# Mutating a minibinder against an unannotated Acidimicrobiales protein

A single tryptophan stood on a β-strand in the target site, among aliphatic strand residues and helices bearing both hydrophobic and charged side chains. The target was an unannotated protein from Acidimicrobiales, possibly just one domain of it. All structures and binding effects here were predicted by evaluating modelled interfaces, and none was measured.

Target sequence: MNTEADVVWVDGHSDYGHAFEVFWEKYGREVGPKTTVLILGDARNNYHASQSWVIKEMSKKARHVYWLNPEPKAYWDTGDSIVSDYGAHTDGVFECRNLRQLEKFVDILE

Starting binder sequence: NLIILIFYFFFLKIFKKNPKKDKKEKKLAFEAFKFLKKFIKDDRDVFILSDKEVKTLKEALKIIRKFIEEAEKKQ

Predicted complex (target, then binder):
């Protein structure tokens, strides 16, 4: 049950598009020029509508928007993965599968 | 998810494999752990970080890295 909380949000009982719309409604007002938005996920959207406009709105308001993807780059944009669709609205998409990759990412933060 | 992975490495490398860590180092590691636990507790994949929270994240990861490197040298 508890190990499935993130999986349910990402995989079967939600889609990224819906989750982004819910997030924007609840938390979008917290996004501003002194905030950084971090999105963690594989971008596998199960062929639902992307709702990538939410990320575009984040990018308009935030100092930075970054996407951290736990899948190897070779799997990006395969199957239902739409990394390029979401990433086009971000300041960068980074492979983050281990601590070393996370540290490398954090080194670019202001 | 990435935050859970950091949490797992943190426990395995710092608290379980290095019992000789002095009290000051354990306190710093624990504060870094408390900060990262915030991300795990919220159980979501989108985070909004203030500039202050970005700095805290950077420091937490530096502390975790130091402890992991020390553990690897003692192997």
């Amino acid at each position: 049950m508890n190990t499935e909380a993130d999986v349910v949000w990402v995989d079967g009982h939600s889609d990224y598009g819906h989750a982004f719309e819910v997030f924007w409604e609840k938390y979008g007002r917290e996004v501003g020029p002194k905030t950084t938005v971090l999105i963690l996920g594989d971008a596998r959207n199960n062929y639902h509508a992307s709702q990538s406009w939410v990320i575009k709105e984040m990018s308009k308001k935030a100092r930075h928007v970054y996407w951290l993807n736990p899948e190897p780059k070779a799997y990006w944009d395969t199957g239902d993965s739409i990394v390029s669709d979401y990433g086009a609205h971000t300041d960068g998409v980074f492979e983050c599968r281990n601590l070393r990759q996370l540290e490398k990412f954090v080194d670019i933060l202001e | 998810n990435l935050i859970i992975l950091i949490f797992y490495f943190f426990f395995l490398k710092i608290f379980k494999k290095n019992p000789k860590k002095d009290k000051k180092e354990k306190k710093l590691a624990f504060e870094a752990f408390k900060f990262l636990k915030k991300f795990i507790k919220d159980d979501r994949d989108v985070f909004i970080l203030s500039d202050k929270e970005v700095k805290t994240l950077k420091e937490a990861l530096k502390i975790i890295r130091k402890f992991i490197e020390e553990a690897e040298k003692k192997q």

The 75-residue binder had three helices, with a strand between the second and third, and it began without a reliable placement on the target. A script chose the mutations. Each mutant was made from, and compared with, the best design so far, called the reference.

## 1. I6D + D45E

I6D + D45E left predicted binding about unchanged. In the mutant, Glu45 on the binder's strand formed a backbone hydrogen bond with target Leu40, while Asp6 in the first helix found no steady partner. That bond did not directly involve the longer side chain, and the starting design remained the reference.

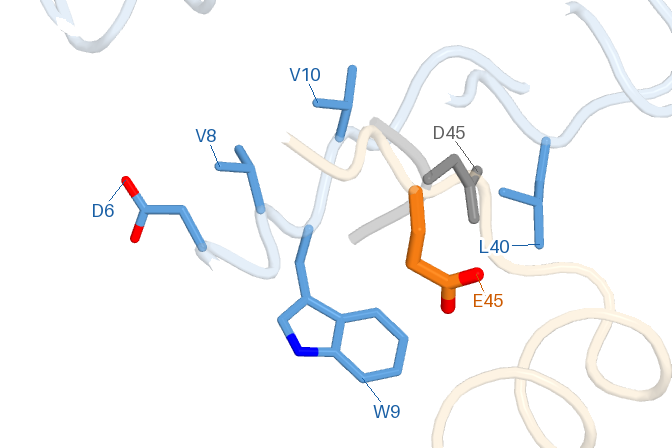
D45E near target Val8, Trp9 and Leu40, with the old side chain gray, the new one orange and target residues blue. Dashes in these pictures mark polar contacts in a single prediction; a bond that most other predictions lack is treated as absent in the text.

## 2. I48Y + S50G + L61Y

I48Y + S50G + L61Y underperformed in silico. It put a bulky tyrosine and a flexible glycine on the binder's strand, and another tyrosine in its third helix. Glycine generally destabilizes strands, but with neither design reliably placed, contacts could not explain the decline.

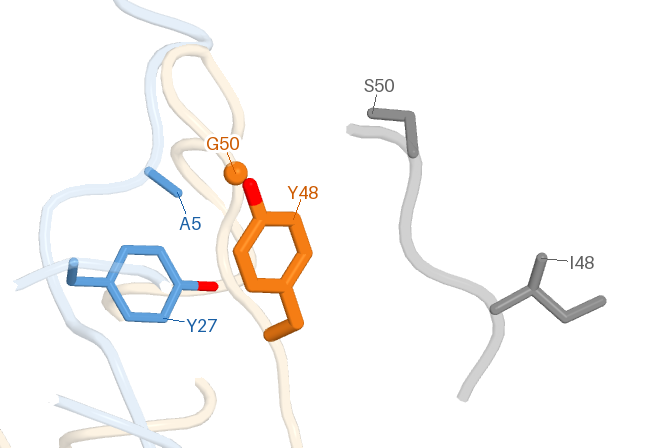
I48Y + S50G near target Ala5 and Tyr27, with the old binder superimposed on the new pose.

## 3. D43N + R44L + F47H

D43N + R44L + F47H was computed to be unfavorable. Two charges were removed from the binder loop preceding the strand, and strand position 47 received a more polar ring. The binding mode stayed uncertain, leaving no contacts to interpret.

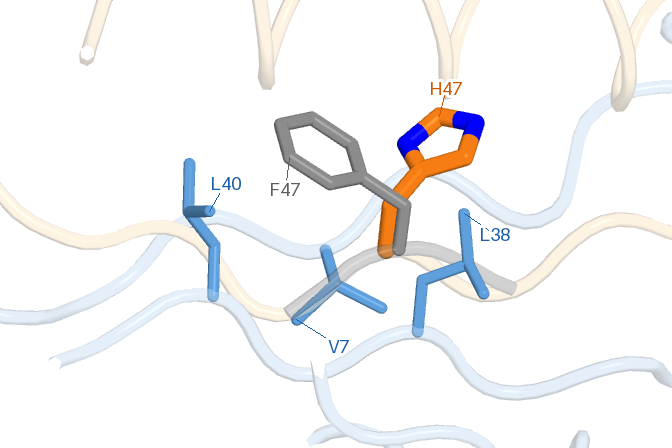
F47H with target Val7, Leu38 and Leu40.

## 4. D45V + R65N

D45V + R65N was predicted to impair binding. Valine usually suits a strand, whereas asparagine in the binder's third helix gave up arginine's charge and reach. Again no dependable pose emerged, and the cause remained open.

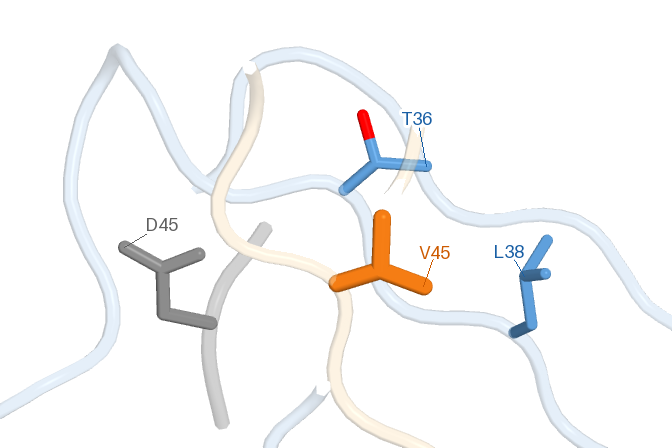
D45V near target Thr36 and Leu38, with the old binder overlaid on the new pose.

## 5. F10M + V46I + F47V

F10M + V46I + F47V outperformed the starting design in silico and became the reference. The binder now had a defined position. On its strand, Ile46 nestled against target Phe20 and Phe23, and Val47 made a backbone hydrogen bond with target Leu38. Met10, in the first helix, had no consistent contact.

Isoleucine may have filled the aromatic patch better, and losing the ring at 47 may have made room for strand pairing. The mutations arrived together, so none could be credited alone.

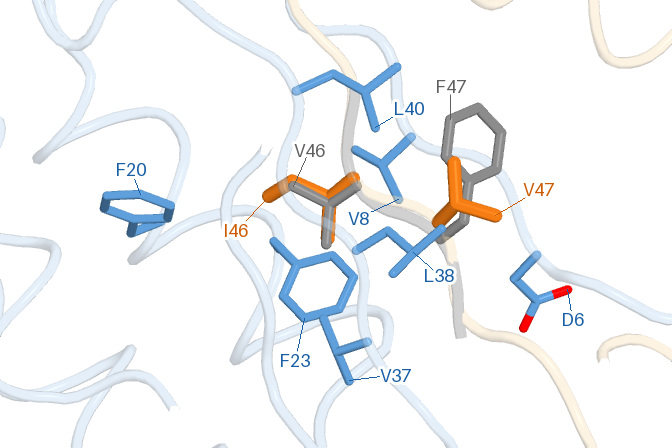
V46I + F47V among target Phe20, Phe23, Leu38 and Leu40.

## 6. F39L + I68R

F39L + I68R was computed to be roughly neutral and was not kept. In the binder's second helix, Phe39 had rested on target Leu40, Leu68 and Leu102, but Leu39 held no steady contact. In the third helix, Ile68 had only grazed target Leu99, whereas Arg68 formed a salt bridge with target Glu103 and lay against the like-charged Arg100.

The pose shifted, and binder Arg65 left target Arg100 and gained a salt bridge with Asp107. The new charge pairs may have offset the lost aromatic packing.

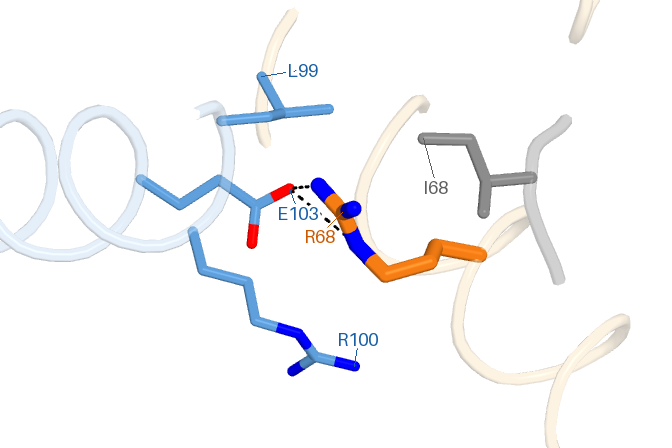
I68R beside target Leu99, Arg100 and Glu103.

## 7. I46L + E53M

I46L + E53M was predicted to impair binding severely. Binder Ile46 had been seated on target Phe20 and Phe23, while Glu53 in the third helix had no steady partner. The mutant could no longer be placed reliably. Leucine lacks isoleucine's β-branch and favors strands less, making position 46 the likelier cause, although it was not isolated.

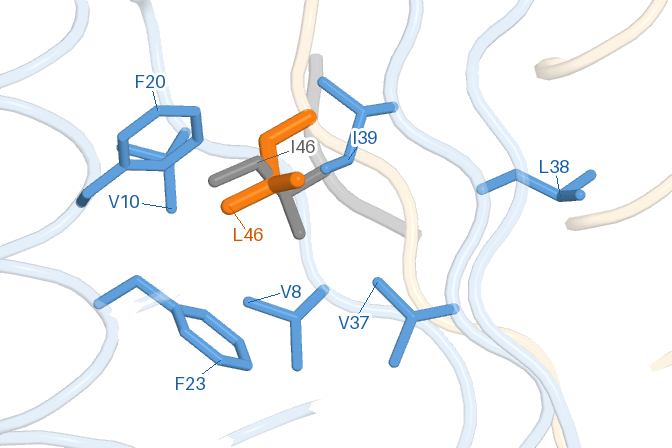
I46L with target Val8, Phe20, Phe23 and Ile39.

## 8. K38L + I48V + R65K

K38L + I48V + R65K underperformed in silico, and its pose became uncertain. In the reference, binder Ile48 touched target Phe23, Val31 and Thr35, and binder Arg65 paired with target Glu103 beside Arg100. Binder Lys38, in the second helix, had no regular contact. Valine may have underfilled the hydrophobic patch, or lysine may have replaced arginine poorly.

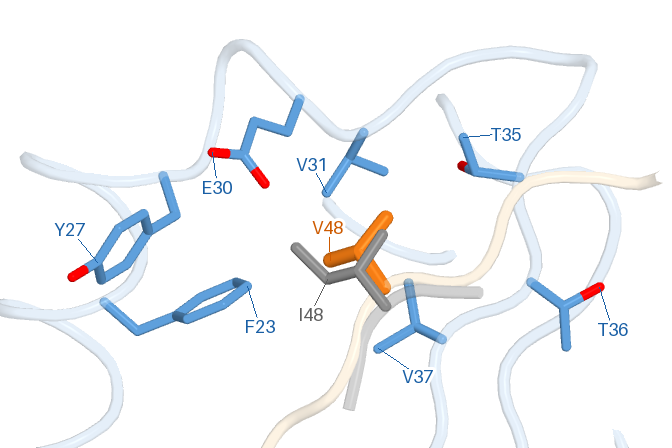
I48V near target Phe23, Val31 and Thr35.

## 9. F7Y + D42Y + D51E

F7Y + D42Y + D51E was computed to be unfavorable. Binder Tyr7 kept phenylalanine's contact with target Leu99, and loop position 42 stayed without a steady partner. At the start of the third helix, Glu51 retained aspartate's salt bridge with target Arg63 and its packing on Lys34, but lost the backbone hydrogen bond to Lys34 as the pose shifted. The longer acid may have preserved the charge pair at the expense of backbone alignment.

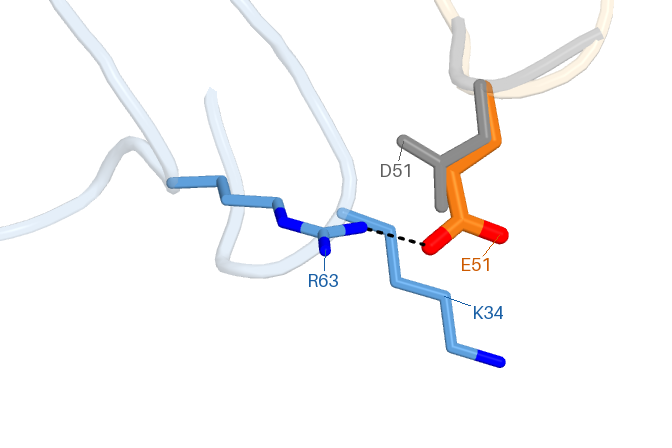
D51E with target Lys34 and Arg63.

## 10. L2F + R65K

L2F + R65K was predicted to impair binding. Binder Leu2 had made no lasting contact, whereas Phe2 reached target Leu40, Leu68 and Cys96, and binder Ile68 also settled on target Leu99. Binder Lys65 still touched target Glu103, but without arginine's salt bridge or its contact with Arg100. The added hydrophobic contacts apparently did not compensate for that loss, though Phe2 could have carried a cost of its own.

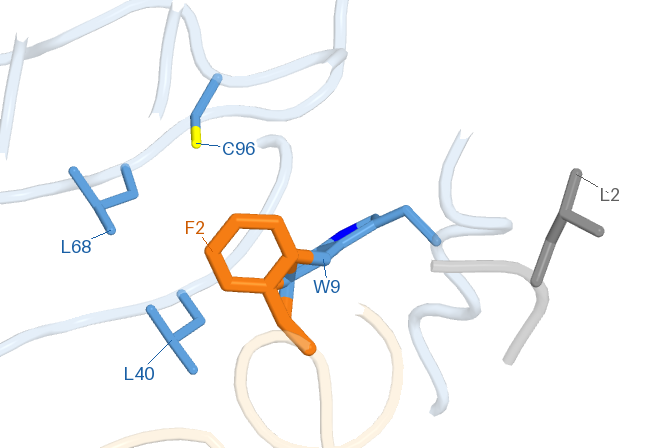
L2F near target Trp9, Leu40, Leu68 and Cys96, with the old binder laid over the new pose.

## 11. D43G + L57F + L61F

D43G + L57F + L61F performed on a par with the reference in silico and was not retained. In the binder's third helix, Phe57 added target Leu109 to leucine's contact with Val106, and Phe61 added Glu103 to the contacts with Leu102 and Val106. With the pose shifted, loop residue 43 brushed target Val7, Val8 and Trp9 instead of Leu40 and Gly41. This helical surface seemed to accept larger hydrophobic groups without clearly rewarding them.

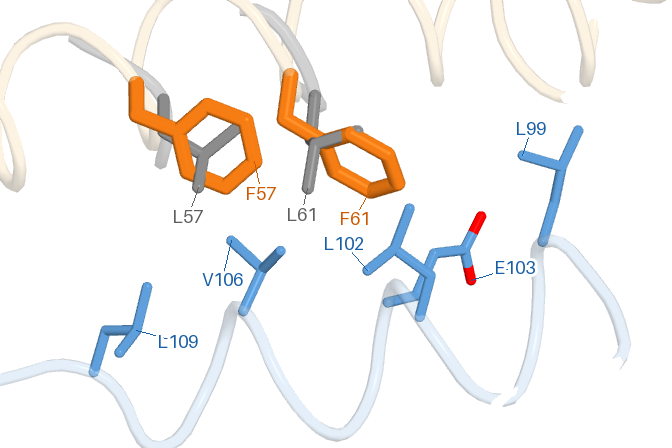
L57F + L61F against target Leu102, Glu103, Val106 and Leu109.

## 12. F7K + D43N + L49Y

F7K + D43N + L49Y was computed to be strongly unfavorable, with no dependable pose. Binder Phe7 had covered target Leu99, and Asp43 had lightly touched target Leu40 and Gly41. Binder Leu49 had leaned on target Leu38 while hydrogen-bonding to the backbone of Thr36. A charge against Leu99 and a bulky phenol on the paired strand were both plausible liabilities.

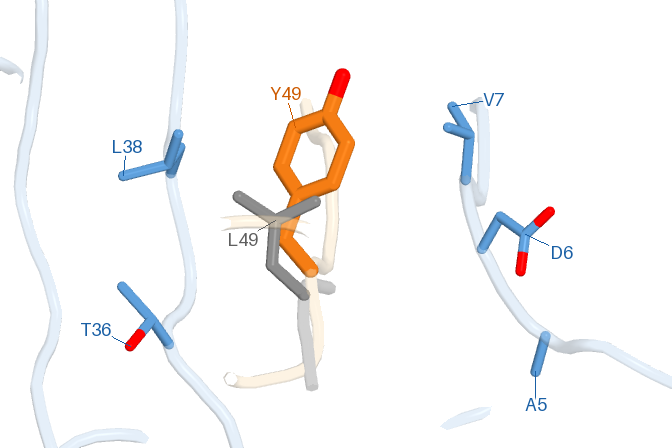
L49Y near target Val7, Thr36 and Leu38.

## 13. F39L + R44K + I48L

F39L + R44K + I48L made little difference to predicted binding, and the reference stood. Binder Leu39 kept target Leu40 and Leu102 but lost Leu68, and binder Lys44 kept target Tyr16 but lost Trp9. Binder Leu48 added target Val37 to isoleucine's contacts with Phe23, Val31 and Thr35, while binder Asp51 let go of target Lys34. Position 48 appeared to tolerate an aliphatic side chain of equal size, perhaps with gains and losses cancelling.

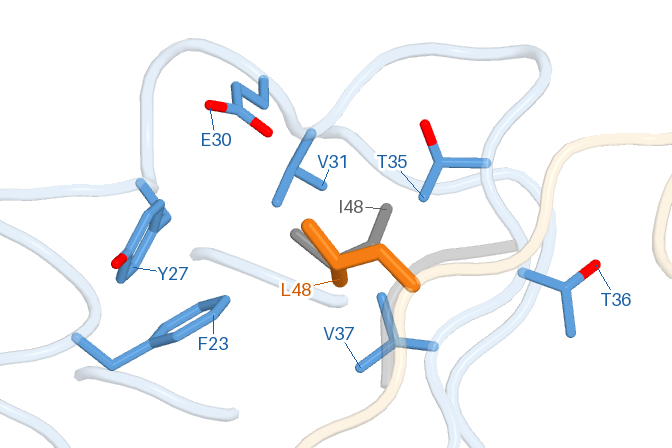
I48L among target Phe23, Val31, Thr35 and Val37.

## 14. L49V + L61Y

L49V + L61Y underperformed by a wide margin in silico. The model lost its defined pose, in which binder Leu49 had packed with target Leu38 and binder Leu61 with target Leu102 and Val106. Valine may have been too short at 49. Since phenylalanine had been tolerated at 61, any penalty there more likely came from tyrosine's hydroxyl than from its ring.

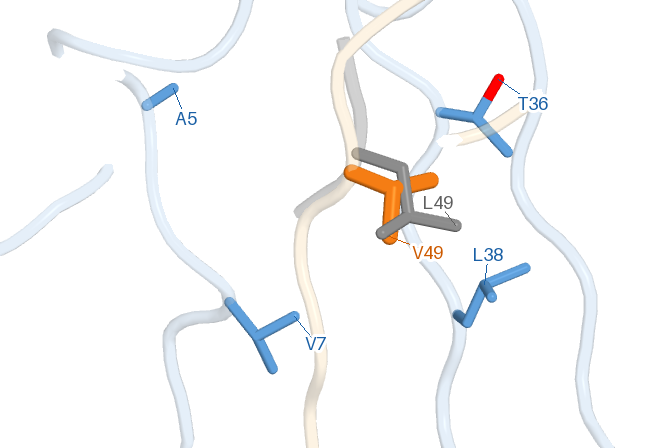
L49V with target Val7, Thr36 and Leu38.

## 15. E31K + F39L + D51E

E31K + F39L + D51E was predicted to impair binding and could not be placed with confidence. Binder Glu31, in the second helix, had lacked a steady partner. Binder Phe39 had engaged target Leu40, Leu68 and Leu102, and binder Asp51 had held target Lys34 and Arg63. F39L had appeared in two neutral mutants and D51E now in two unfavorable ones, which pointed toward Glu51 without excluding the charge reversal at 31.

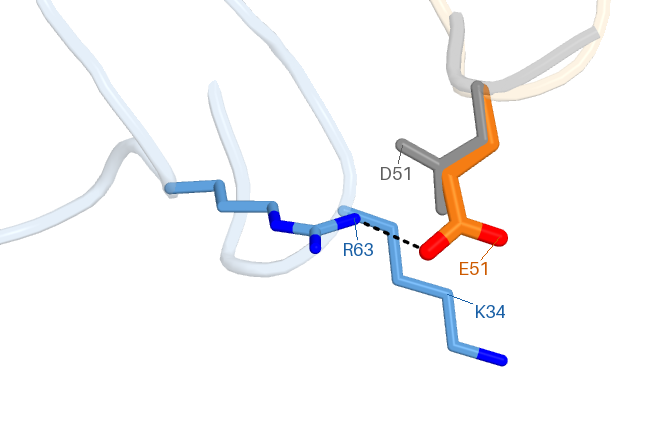
D51E beside target Lys34 and Arg63.

## 16. D45S + V47A

D45S + V47A was predicted to improve binding greatly and became the reference. Both binder strand positions kept their backbone hydrogen bonds, Ser45 with target Leu40 and Ala47 with target Leu38. The differences lay elsewhere: binder Ile3, Glu31 and Phe35 gained contacts with target Arg97, Thr3 and Val7, respectively, while binder Leu61 lost target Leu102.

Smaller side chains may have let the strand sit more comfortably and the helices close onto the target. Serine also removed a charge beside a hydrophobic residue. The two contributions could not be separated.

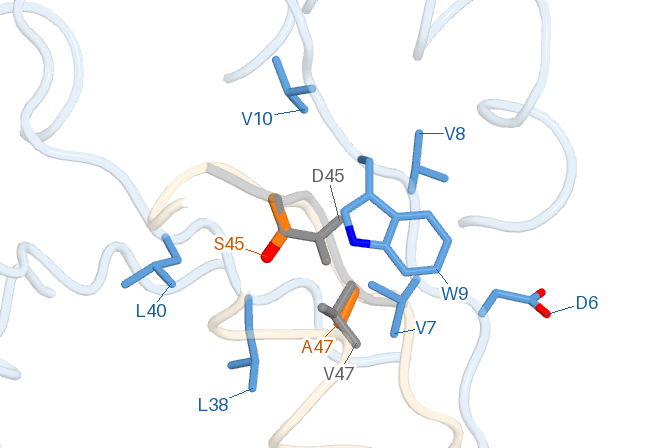
D45S + V47A near target Val7, Trp9, Leu38 and Leu40.

## 17. L2F + A47V

L2F + A47V was computed to be highly unfavorable. Neither leucine nor phenylalanine at binder position 2 made a steady contact here. Val47 kept the backbone bond with target Leu38 and added packing on target Val7, but binder Ile3, Glu31 and Phe39 lost target Arg97, Thr3 and Leu38, respectively. Binder Phe39 and Leu61 picked up target Leu102. Valine's extra bulk may have acted as a wedge that disturbed the surrounding helices.

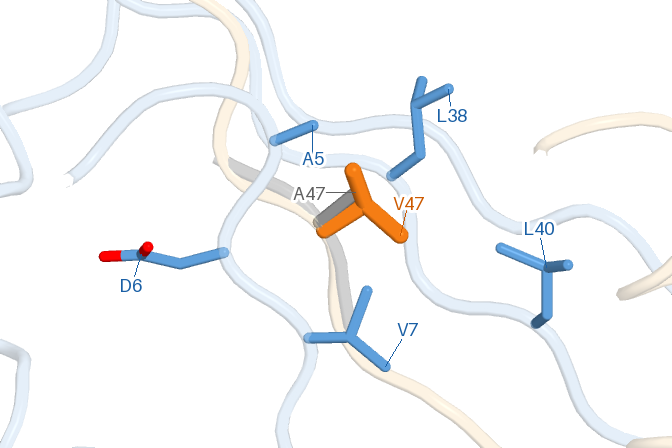
A47V with target Val7, Leu38 and Leu40.

## 18. I6M + S45D

I6M + S45D underperformed the reference sharply in silico. Binder Met6 reached target Asn98, where isoleucine had had no steady contact. Asp45 kept the backbone bond with target Leu40, packed against it, and hydrogen-bonded to target His13. However, the pose shifted, and binder Glu31, Phe35 and Leu36 lost target Thr3, Val7 and Leu102, respectively. Accommodating the carboxylate may have cost the second helix its seating, though a role for Met6 was not excluded.

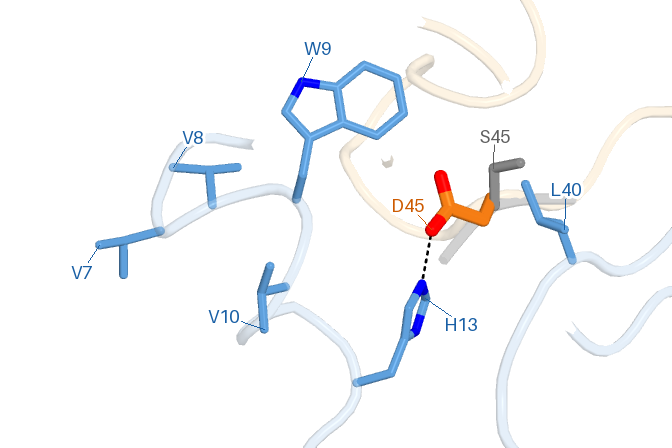
S45D near target Trp9, His13 and Leu40.

## 19. A47V + R65K

A47V + R65K was predicted to impair binding substantially. Binder Val47 again met target Val7 and kept its backbone bond with Leu38, while binder Glu31, Phe39 and Asp43 lost target Thr3, Leu40 and Pro70, respectively. Binder Lys65 only skimmed target Glu103, giving up arginine's salt bridge and its contact with Arg100. Both reversions to Val47 had thus fared badly, supporting alanine there, although each carried a second mutation.

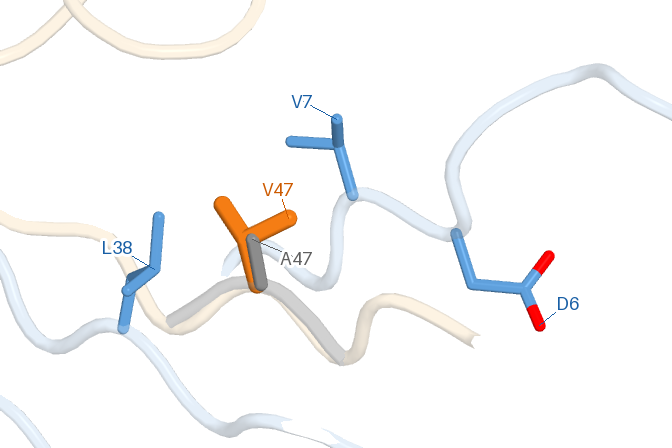
A47V beside target Asp6, Val7 and Leu38.

## The resulting design

Mutant 16 was the best overall, carrying F10M + D45S + V46I + F47A relative to the start. It far outperformed the starting design in silico, and its interface was modelled with confidence.

Final binder sequence: NLIILIFYFMFLKIFKKNPKKDKKEKKLAFEAFKFLKKFIKDDRSIAILSDKEVKTLKEALKIIRKFIEEAEKKQ

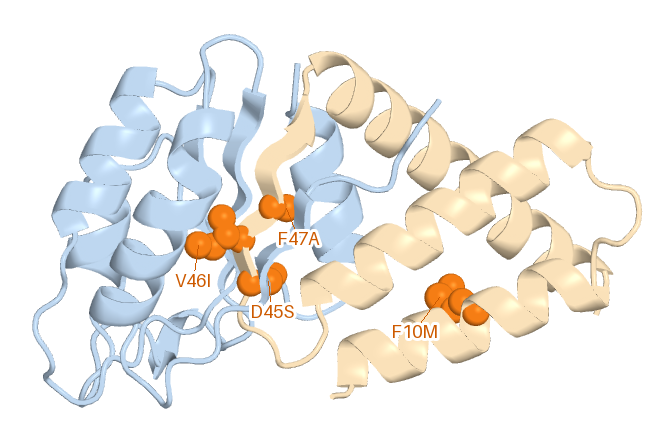
The whole final complex, with the target pale blue, the binder pale orange and side chains that differ from the start as orange spheres.

## What the predictions favored for this target

The predictions favored a binder strand paired with target backbone on both sides. Binder Ser45, Ala47, Leu49 and Asp51 bonded to target Leu40, Leu38, Thr36 and Lys34, respectively, while Ile46 and Ile48 bonded to target Val8 and Asp6. Side-chain preferences were inferences, since every mutant combined several changes.

Small, uncharged residues were favored at binder positions 45 and 47, with fuller aliphatic ones alongside. These were isoleucine at 46 against target Phe20 and Phe23, isoleucine or leucine at 48 against Phe23 and Val31, and leucine at 49 against Leu38.

Around the strand, the modelled helices supplied hydrophobic cover: binder Phe7 and Met10 on target Leu99, Phe39 on target Leu38, Leu40 and Leu68, and Leu57 and Leu61 on target Val106. Salt bridges joined binder Asp51 to target Arg63, Arg65 to target Glu103, Arg44 to target Asp42, and Lys34 to target Glu4.

The predictions argued against returning to aspartate at binder position 45 or valine at 47, and against leucine at 46, valine or tyrosine at 48 or 49, tyrosine at 61, glutamate at 51 and lysine at 65. Extra local contacts did not reliably improve predicted binding, and the favored design was the one in which strand and helices appeared to fit the target together.